User: The surface in question is a patch of strands and adjoining loops on a cupin domain-containing protein from Arthrobacter, and the binder meant to cover it is a nanobody.

Target sequence: MTYQTMSFDSLRPASGAAVFHGSEHGAHASFFVNSRGAERHRHPYEEIFVLLDGEIDFIIDGESGHAASETVIVIPAHTWHEFTATSADGVKMVNIHPVAQMQTEWAR

Starting nanobody: EVQLVESGGGLVQAGGSLRLFCAASGFTFGLGRIAWLRQAPGKRREWVALITRDGRAYYADSVKDRFTISRDNAKNTVSLQMNSLKPEDTAIYFCARILGQYNDLWGQGTQVTVSS

Here is the predicted structure of the unmutated complex.
């Protein structure tokens, strides 16, 4: 068996994202230290948000909601979504793209 | 060329008010999602307020009920009305456009100084 590790310090999370993925053929895991959110977009694959600290308001497939830390959100493929951090320090989160190459379609 | 430009900063007495403006230049699209951030001397840049494309507003707890963010789509501007200003509000104020989970355009900042 082969495993990979990458320390968080080596990813340089100064004011945005630190990106780590376990395999070039498997998945991307994006670590965000203090995200303020994202404009409406979608992917041709499922995306998973893991909220580690902070809170967000979201709109997924046109439906509004709110999520606090220690929440997992599963966003189906081809689903328009956006979110905004409501907590003072932004939101610490992991986004999982279960694909070898990330693909993003931004709303017009 | 695409830029964000802040204006409206200045010196004001504690308890006073200022209105900041964020204007887009060099692009033909609406502003989308715009945030105000501030940085006091020797401190980290902190979030102040955010307005979505459809006009929903969010505020940091330290400014809630004193500051109001709004947008004027006809003028392609976002403004921050700051009331009941305190010396702690002294900072350089920046506007930023947020795309993805990164700020992708920044203004140069405008100084706000609140004297006691």
């Amino acid at each position: 068996m082969t495993y990979q590790t990458m320390s968080f310090d080596s990813l340089r999370p100064a004011s945005g994202a630190a990106v780590f993925h376990g395999s070039e053929h498997g998945a991307h895991a994006s670590f965000f230290v203090n995200s303020r959110g994202a404009e409406r977009h979608r992917h041709p694959y499922e995306e998973i948000f893991v909220l580690l600290d902070g809170e967000i308001d979201f709109i997924i497939d046109g439906e509004s909601g709110h999520a606090a830390s220690e929440t997992v959100i599963v966003i189906p493929a081809h689903t328009w979504h956006e979110f905004t951090a409501t907590s003072a320090d932004g939101v610490k989160m992991v986004n999982i793209h279960p694909v070898a190459q990330m693909q993003t379609e931004w709303a017009r | 060329e695409v830029q964000l430009v802040e204006s409206g900063g200045g010196l004001v007495q504690a308890g006073g008010s200022l209105r900041l403006f964020c204007a887009a230049s060099g692009f033909t699209f609406g502003l989308g999602r715009i945030a105000w951030l501030r940085q006091a001397p020797g401190k980290r840049r902190e979030w102040v307020a955010l307005i979505t494309r459809d006009g929903r507003a969010y505020y940091a707890d330290s400014v809630k009920d004193r500051f109001t963010i709004s947008r004027d789509n006809a003028k392609n501007t976002v403004s921050l009305q700051m009331n009941s200003l305190k010396p702690e509000d002294t900072a350089i104020y920046f506007c930023a456009r947020i795309l993805g989970q990164y700020n992708d355009l920044w203004g140069q900042g405008t100084q706000v100084t609140v004297s006691s």

What does this surface offer?

Model: It mixes acidic side chains, such as target Glu39, Asp57 and Glu82, with histidines, threonines and aromatic rings. The starting nanobody has no reliable modelled placement on it. All structures and binding effects here are computed predictions, not measurements. Residues are numbered sequentially along each chain, not by an antibody scheme.

User: What does Gln101→Lys do in the binder's CDR3?

Model: Computed binding goes up, and this design becomes the running best. The nanobody now has a defined placement, with Lys101 lying against target Phe32 and hydrogen bonding to target His97. Lysine's long, flexible stem and charged tip plausibly suit a site offering both a ring and a polar partner.

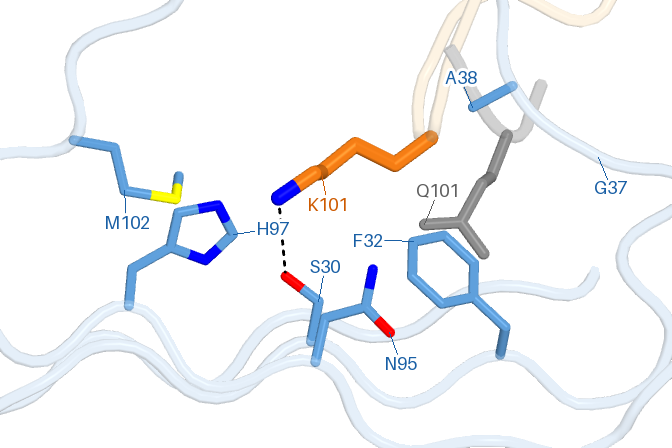
Gln101→Lys is shown near target Phe32 and His97, with the old side chain gray, the new one orange and target residues blue. In every panel, a dashed line is a polar contact in that particular model; the discussion ignores those that don't recur across predictions.

User: What about Tyr58→Ala in CDR2?

Model: It ranks far lower than the running best. Tyr58 hydrogen bonds to target Asp57 and rests on target Thr84 and Thr86. Alanine has neither ring nor hydroxyl, which probably explains why the placement becomes uncertain.

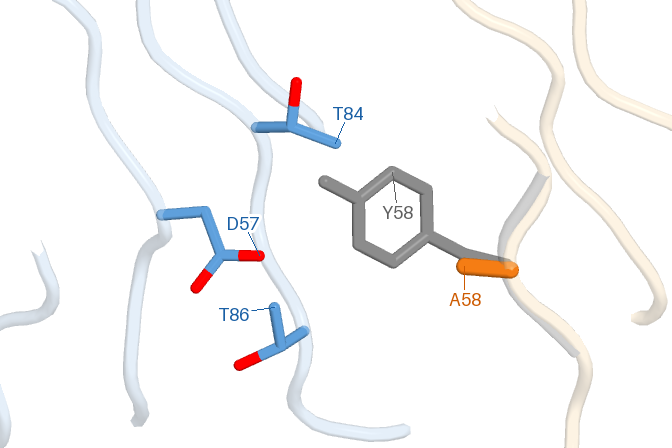
Tyr58→Ala is overlaid on the earlier design's pose beside target Asp57, Thr84 and Thr86.

User: And Lys101→Asp?

Model: The calculation disfavors it. Lysine's contacts with target Phe32 and His97 give way to a complex with no dependable arrangement. A short, negative side chain seems a poor substitute for a long, positive one, so Lys101 stays.

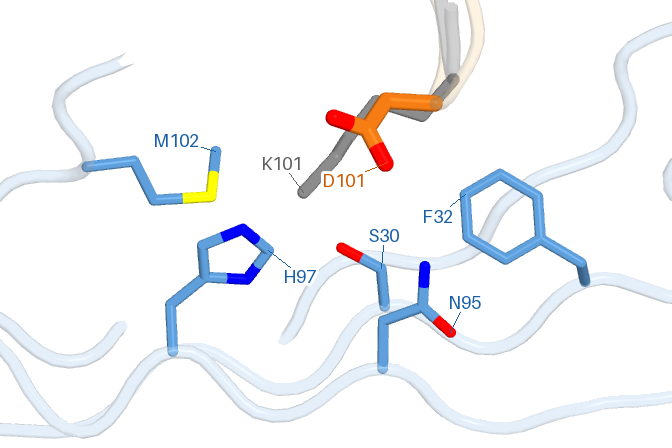
Lys101→Asp is shown with target Phe32, Asn95 and His97.

User: How does Asn103→Tyr in CDR3 fare?

Model: It is far inferior by the score. Asn103 has no consistent contact with the target, yet tyrosine leaves the placement unresolved. Lost contacts do not explain this; the ring may disturb the loop's shape.

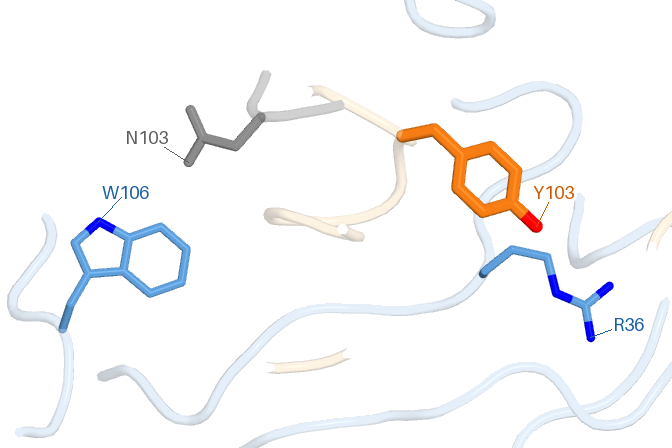
Asn103→Tyr is overlaid on the earlier design's pose near target Arg36 and Trp106.

User: What happens with its neighbor, Asp104→Ala?

Model: Computed binding goes down sharply. Asp104 only grazes target Ser15, too little to explain why the alanine design cannot be placed reliably. The aspartate might instead support the conformation of CDR3.

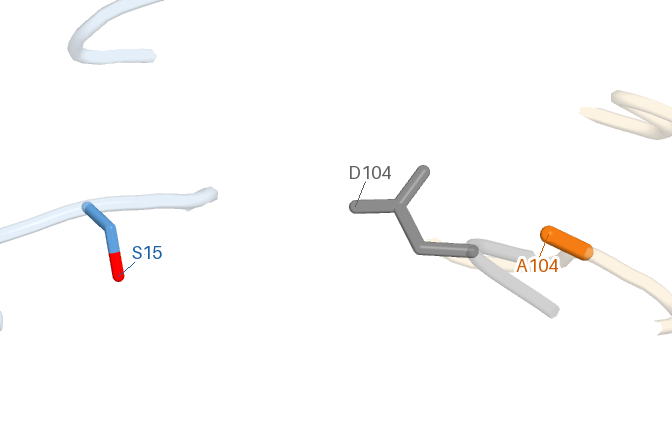
Asp104→Ala is shown beside target Ser15.

User: Suppose Leu50→Tyr in CDR2 comes with Tyr102→Trp in CDR3?

Model: The pair is predicted to be strongly deleterious. In the running best, Leu50 sits against target Thr84 and Tyr102 against target Val19. With both enlarged, no convincing arrangement emerges. Crowding is possible, but neither mutation can be blamed alone.

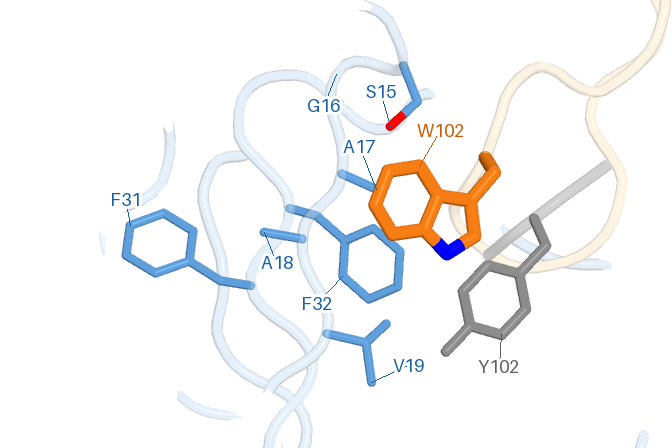
Tyr102→Trp is overlaid on the earlier design's pose near target Ala17, Val19 and Phe32.

User: What does Arg33→Phe do in CDR1?

Model: This design ranks lower. Arg33 forms a salt bridge with target Glu82 and hydrogen bonds to target Thr84 and the backbone of target Ala38 and Phe83. Phenylalanine loses these, while keeping the packing against target Ala38 and Glu39 and the main-chain hydrogen bond to Glu39. A bulky nonpolar ring may be ill suited to these polar surroundings.

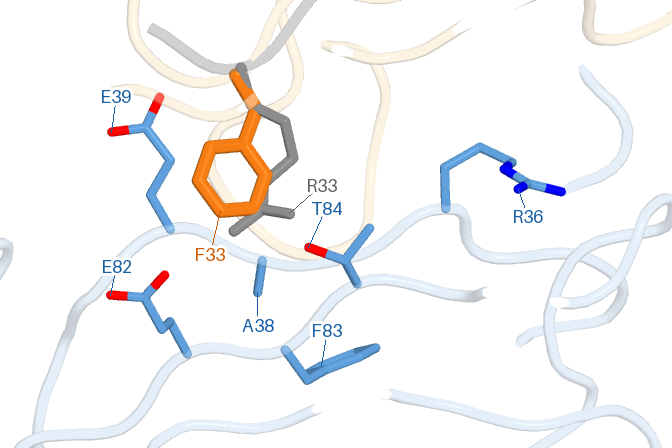
Arg33→Phe is shown among target Ala38, Glu39, Glu82 and Thr84.

User: How about Tyr58→Val?

Model: It is heavily disfavored by the calculation. Tyrosine's contacts with target Asp57, Thr84 and Thr86 are again replaced by an uncertain placement. Together with alanine, valine suggests that a smaller nonpolar group cannot supply the reach and hydrogen bonding of tyrosine.

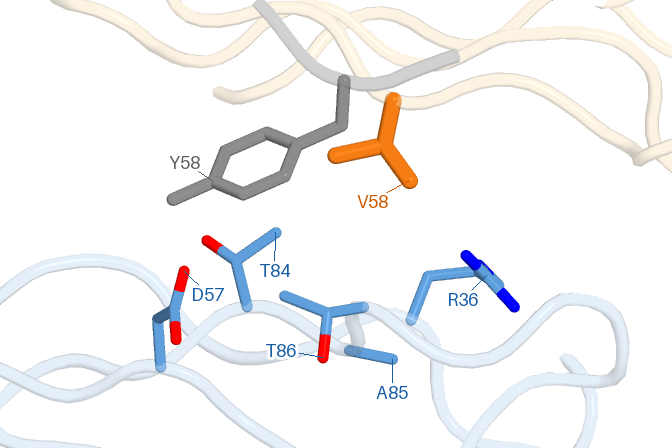
Tyr58→Val is shown with target Asp57, Thr84 and Thr86.

User: And Thr52→Trp, also in CDR2?

Model: That ranks far below the running best. Thr52 just brushes target Thr84, and with tryptophan the model finds no settled fit. There may be too little room for so large a ring.

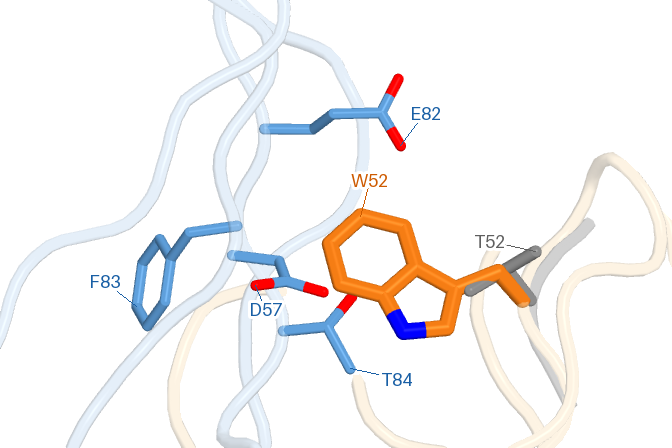
Thr52→Trp is overlaid on the earlier design's pose near target Asp57, Glu82 and Thr84.

User: What comes of Leu99→Met in CDR3?

Model: Computed binding goes up greatly, and Met99 joins Lys101 in the running best. Like leucine, methionine lies against target Glu39 and shares a backbone-to-backbone hydrogen bond with it, but it also reaches target Trp106. Binder Lys101 meanwhile leaves target Phe32, gaining contact with the same tryptophan and a hydrogen bond to target His43. The longer, unbranched methionine probably fits the indole ring better.

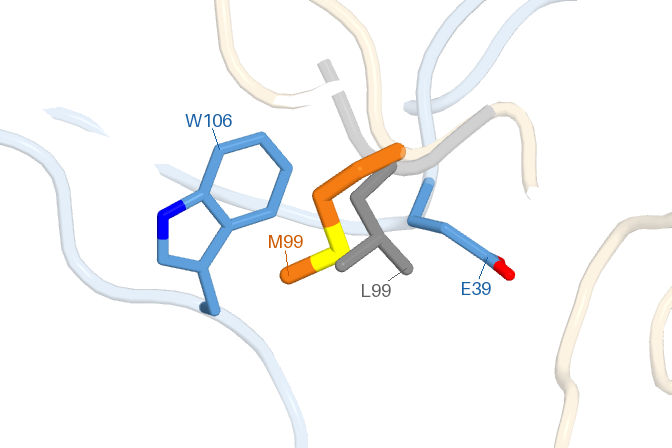
Leu99→Met is shown with target Glu39 and Trp106.

User: What about Gly100→Ser next door?

Model: It is inferior by the score. Gly100 lightly touches target Gly37, Ala38 and Trp106, whereas serine presses against that tryptophan. Binder Arg97 gains a salt bridge to target Glu39, but Lys101 trades target His41, His43 and His97 for target Phe32 and Phe83. That shift may cost more than the new contacts return.

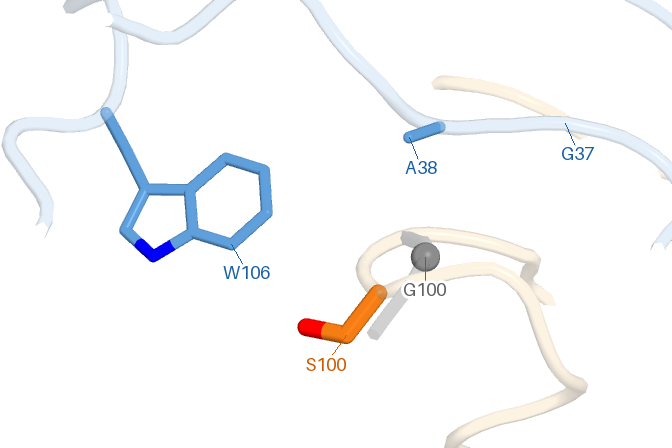
Gly100→Ser is shown beside target Gly37, Ala38 and Trp106.

User: How do Arg56→Phe and Tyr58→Arg do together in CDR2?

Model: They are predicted to be highly deleterious. The mutations remove Arg56's salt bridge to target Glu82 and the tyrosine that meets target Asp57, Thr84 and Thr86, and no trustworthy placement remains. This fits the other Tyr58 substitutions, though the two effects are not separated.

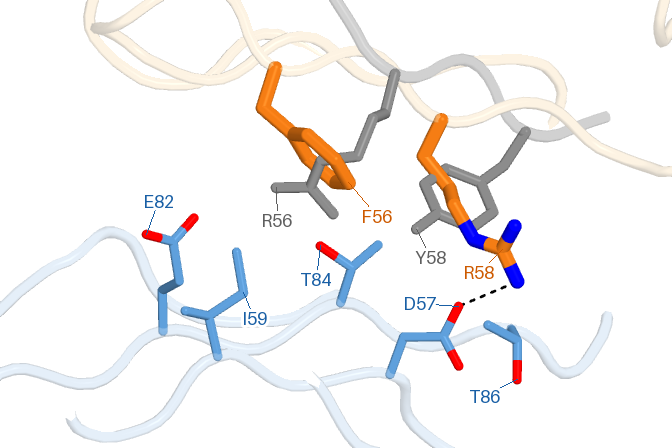
Arg56→Phe and Tyr58→Arg are shown with target Asp57, Glu82, Thr84 and Thr86.

User: And Gly32→Asp in CDR1 with Leu50→Arg?

Model: The design ranks much lower. Gly32 skims target Glu39 and Leu50 rests on target Thr84, while the mutant has no clear docking position. Aspartate could repel the glutamate, or arginine could fit badly in leucine's place; either might be responsible.

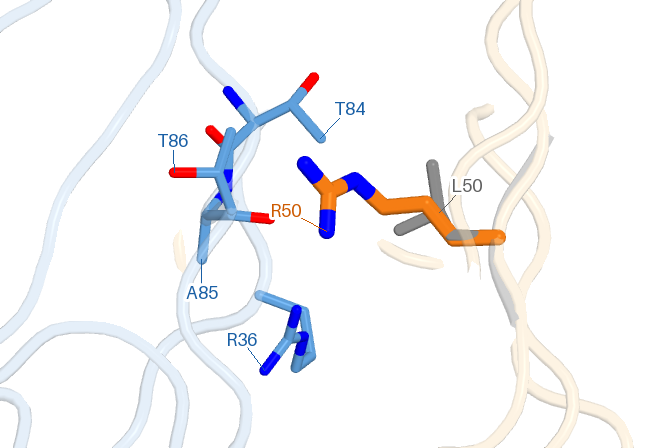
Leu50→Arg is overlaid on the earlier design's pose near target Arg36, Thr84 and Thr86.

User: What about Arg33→Thr with Tyr102→Asp?

Model: This design is superior by the score, and both mutations enter the running best. Thr33 keeps the main-chain hydrogen bond to target Glu39 but gives up arginine's links to target Ala38, Glu82 and Thr84. Tyr102 lies against target Ala17, Val19 and Phe32 and hydrogen bonds to target Ser30, whereas Asp102 hardly reaches Phe32. Binder Arg97 gains a salt bridge with target Glu39, which may compensate. The contacts do not fully explain the gain, and neither mutation can take sole credit.

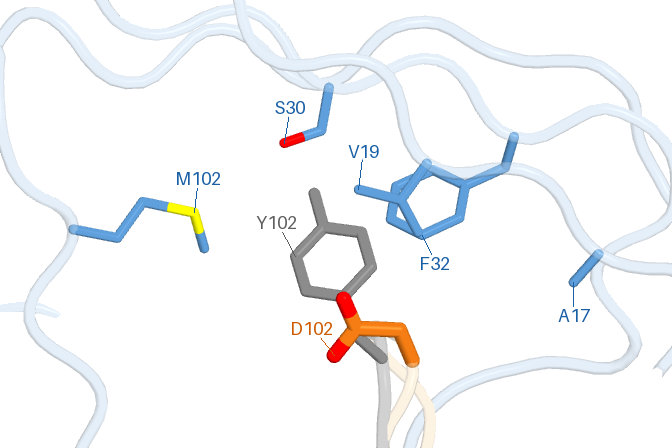
Tyr102→Asp is shown with target Ala17, Val19, Ser30 and Phe32.

User: What does Ile98→Glu do in CDR3?

Model: Computed binding drops steeply. Ile98 nestles against target Arg36 and Gly37, and glutamate leaves the placement in doubt. Although an acid could in principle pair with that arginine, the position appears to need nonpolar packing.

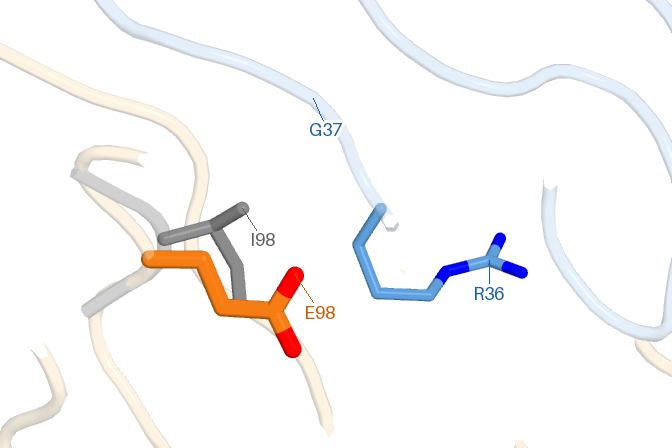
Ile98→Glu is shown beside target Arg36 and Gly37.

User: And Gly100→Asp?

Model: The calculation strongly disfavors it. Like serine, aspartate leans on target Trp106, which glycine only brushes. Binder Lys101 loses its packing with target His41 and Trp106 and meets target Phe32 and Ser35 instead. Target Glu39 gains a hydrogen bond from binder Thr33 but loses its salt bridge with binder Arg97. Both substitutions suggest that a side chain here displaces the neighboring lysine.

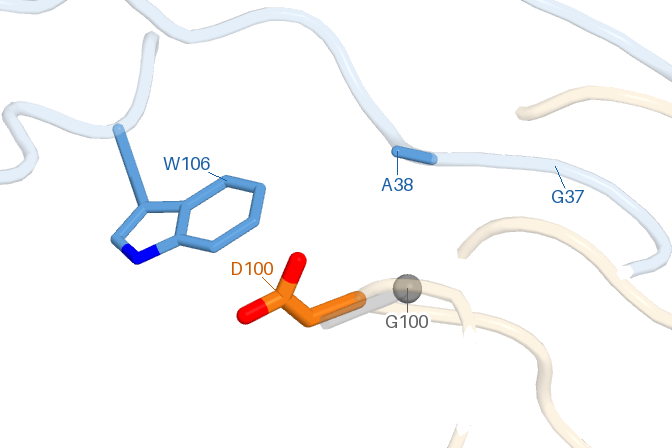
Gly100→Asp is shown with target Gly37, Ala38 and Trp106.

User: How does Leu50→Tyr fare with Ile98→Val?

Model: The pair ranks far lower. Tyr50 exchanges leucine's contact with target Thr84 for packing against target Arg36 and Ala85 and hydrogen bonds to the backbone of target Ala85 and Ser87. Val98 keeps isoleucine's partners, target Arg36 and Gly37. Elsewhere, binder Arg56 switches from target Glu82 to Asp57, binder Thr52 replaces Tyr58 against target Thr84, and binder Thr33 loses its main-chain bond to target Glu39. The new contacts seem to come at the expense of the existing fit. Leu50→Tyr appears in both this and an earlier disfavored pair, but never alone.

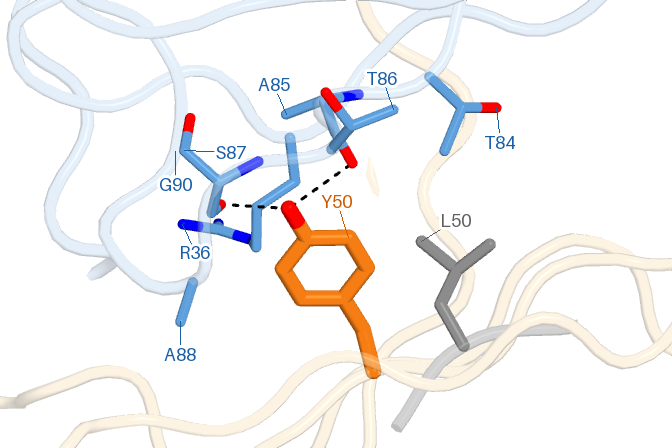
Leu50→Tyr is shown with target Arg36, Thr84, Ala85 and Ser87.

User: Which design is best overall?

Model: It is the one carrying Arg33→Thr, Leu99→Met, Gln101→Lys and Tyr102→Asp. It ranks far higher than the start, and its interface is predicted with confidence.

Its sequence: EVQLVESGGGLVQAGGSLRLFCAASGFTFGLGTIAWLRQAPGKRREWVALITRDGRAYYADSVKDRFTISRDNAKNTVSLQMNSLKPEDTAIYFCARIMGKDNDLWGQGTQVTVSS

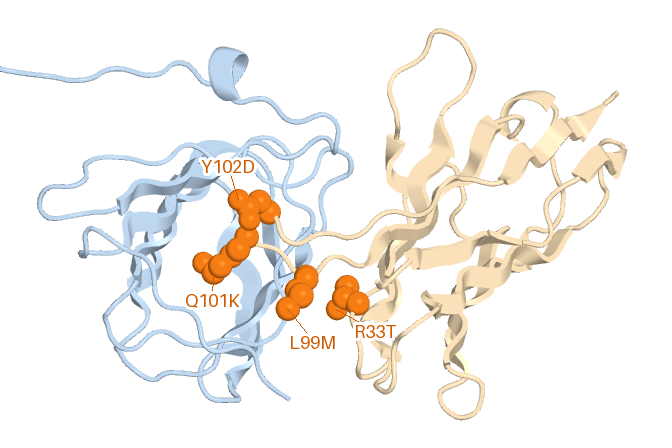
The whole final complex is shown with the target pale blue, the binder pale orange and side chains that differ from the start as orange spheres.

User: What does this target want from a binder?

Model: The predictions favor a closely fitted CDR3. That means nonpolar Ile98 against target Arg36 and Gly37, flexible Met99 spanning target Glu39 and Trp106, and glycine at 100. Position 101 favors long, positive lysine, which in the best design lies against target His41, His43 and Trp106 and forms a salt bridge with target Glu47.

In CDR2, they favor Tyr58's ring and hydroxyl over target Asp57, Thr84 and Thr86, with Leu50 and Thr52 retained. The modelled interface also pairs binder Arg53 and Arg97 with target Glu39, and binder Arg56 with target Glu82. In the framework, Trp47 meets target Arg36 and Ala88, and the binder's own Trp106 meets target Ser15. No design isolates these arginines or tryptophans. Binder position 33 holds target Glu39 through its backbone, and threonine there is favored in combination with Asp102.

The predictions argue against shrinking Tyr58, placing acids at binder positions 98, 100 or 101, and introducing bulky rings at 33, 52 or 103. They also favor keeping Asp104, even though it makes little contact with the target.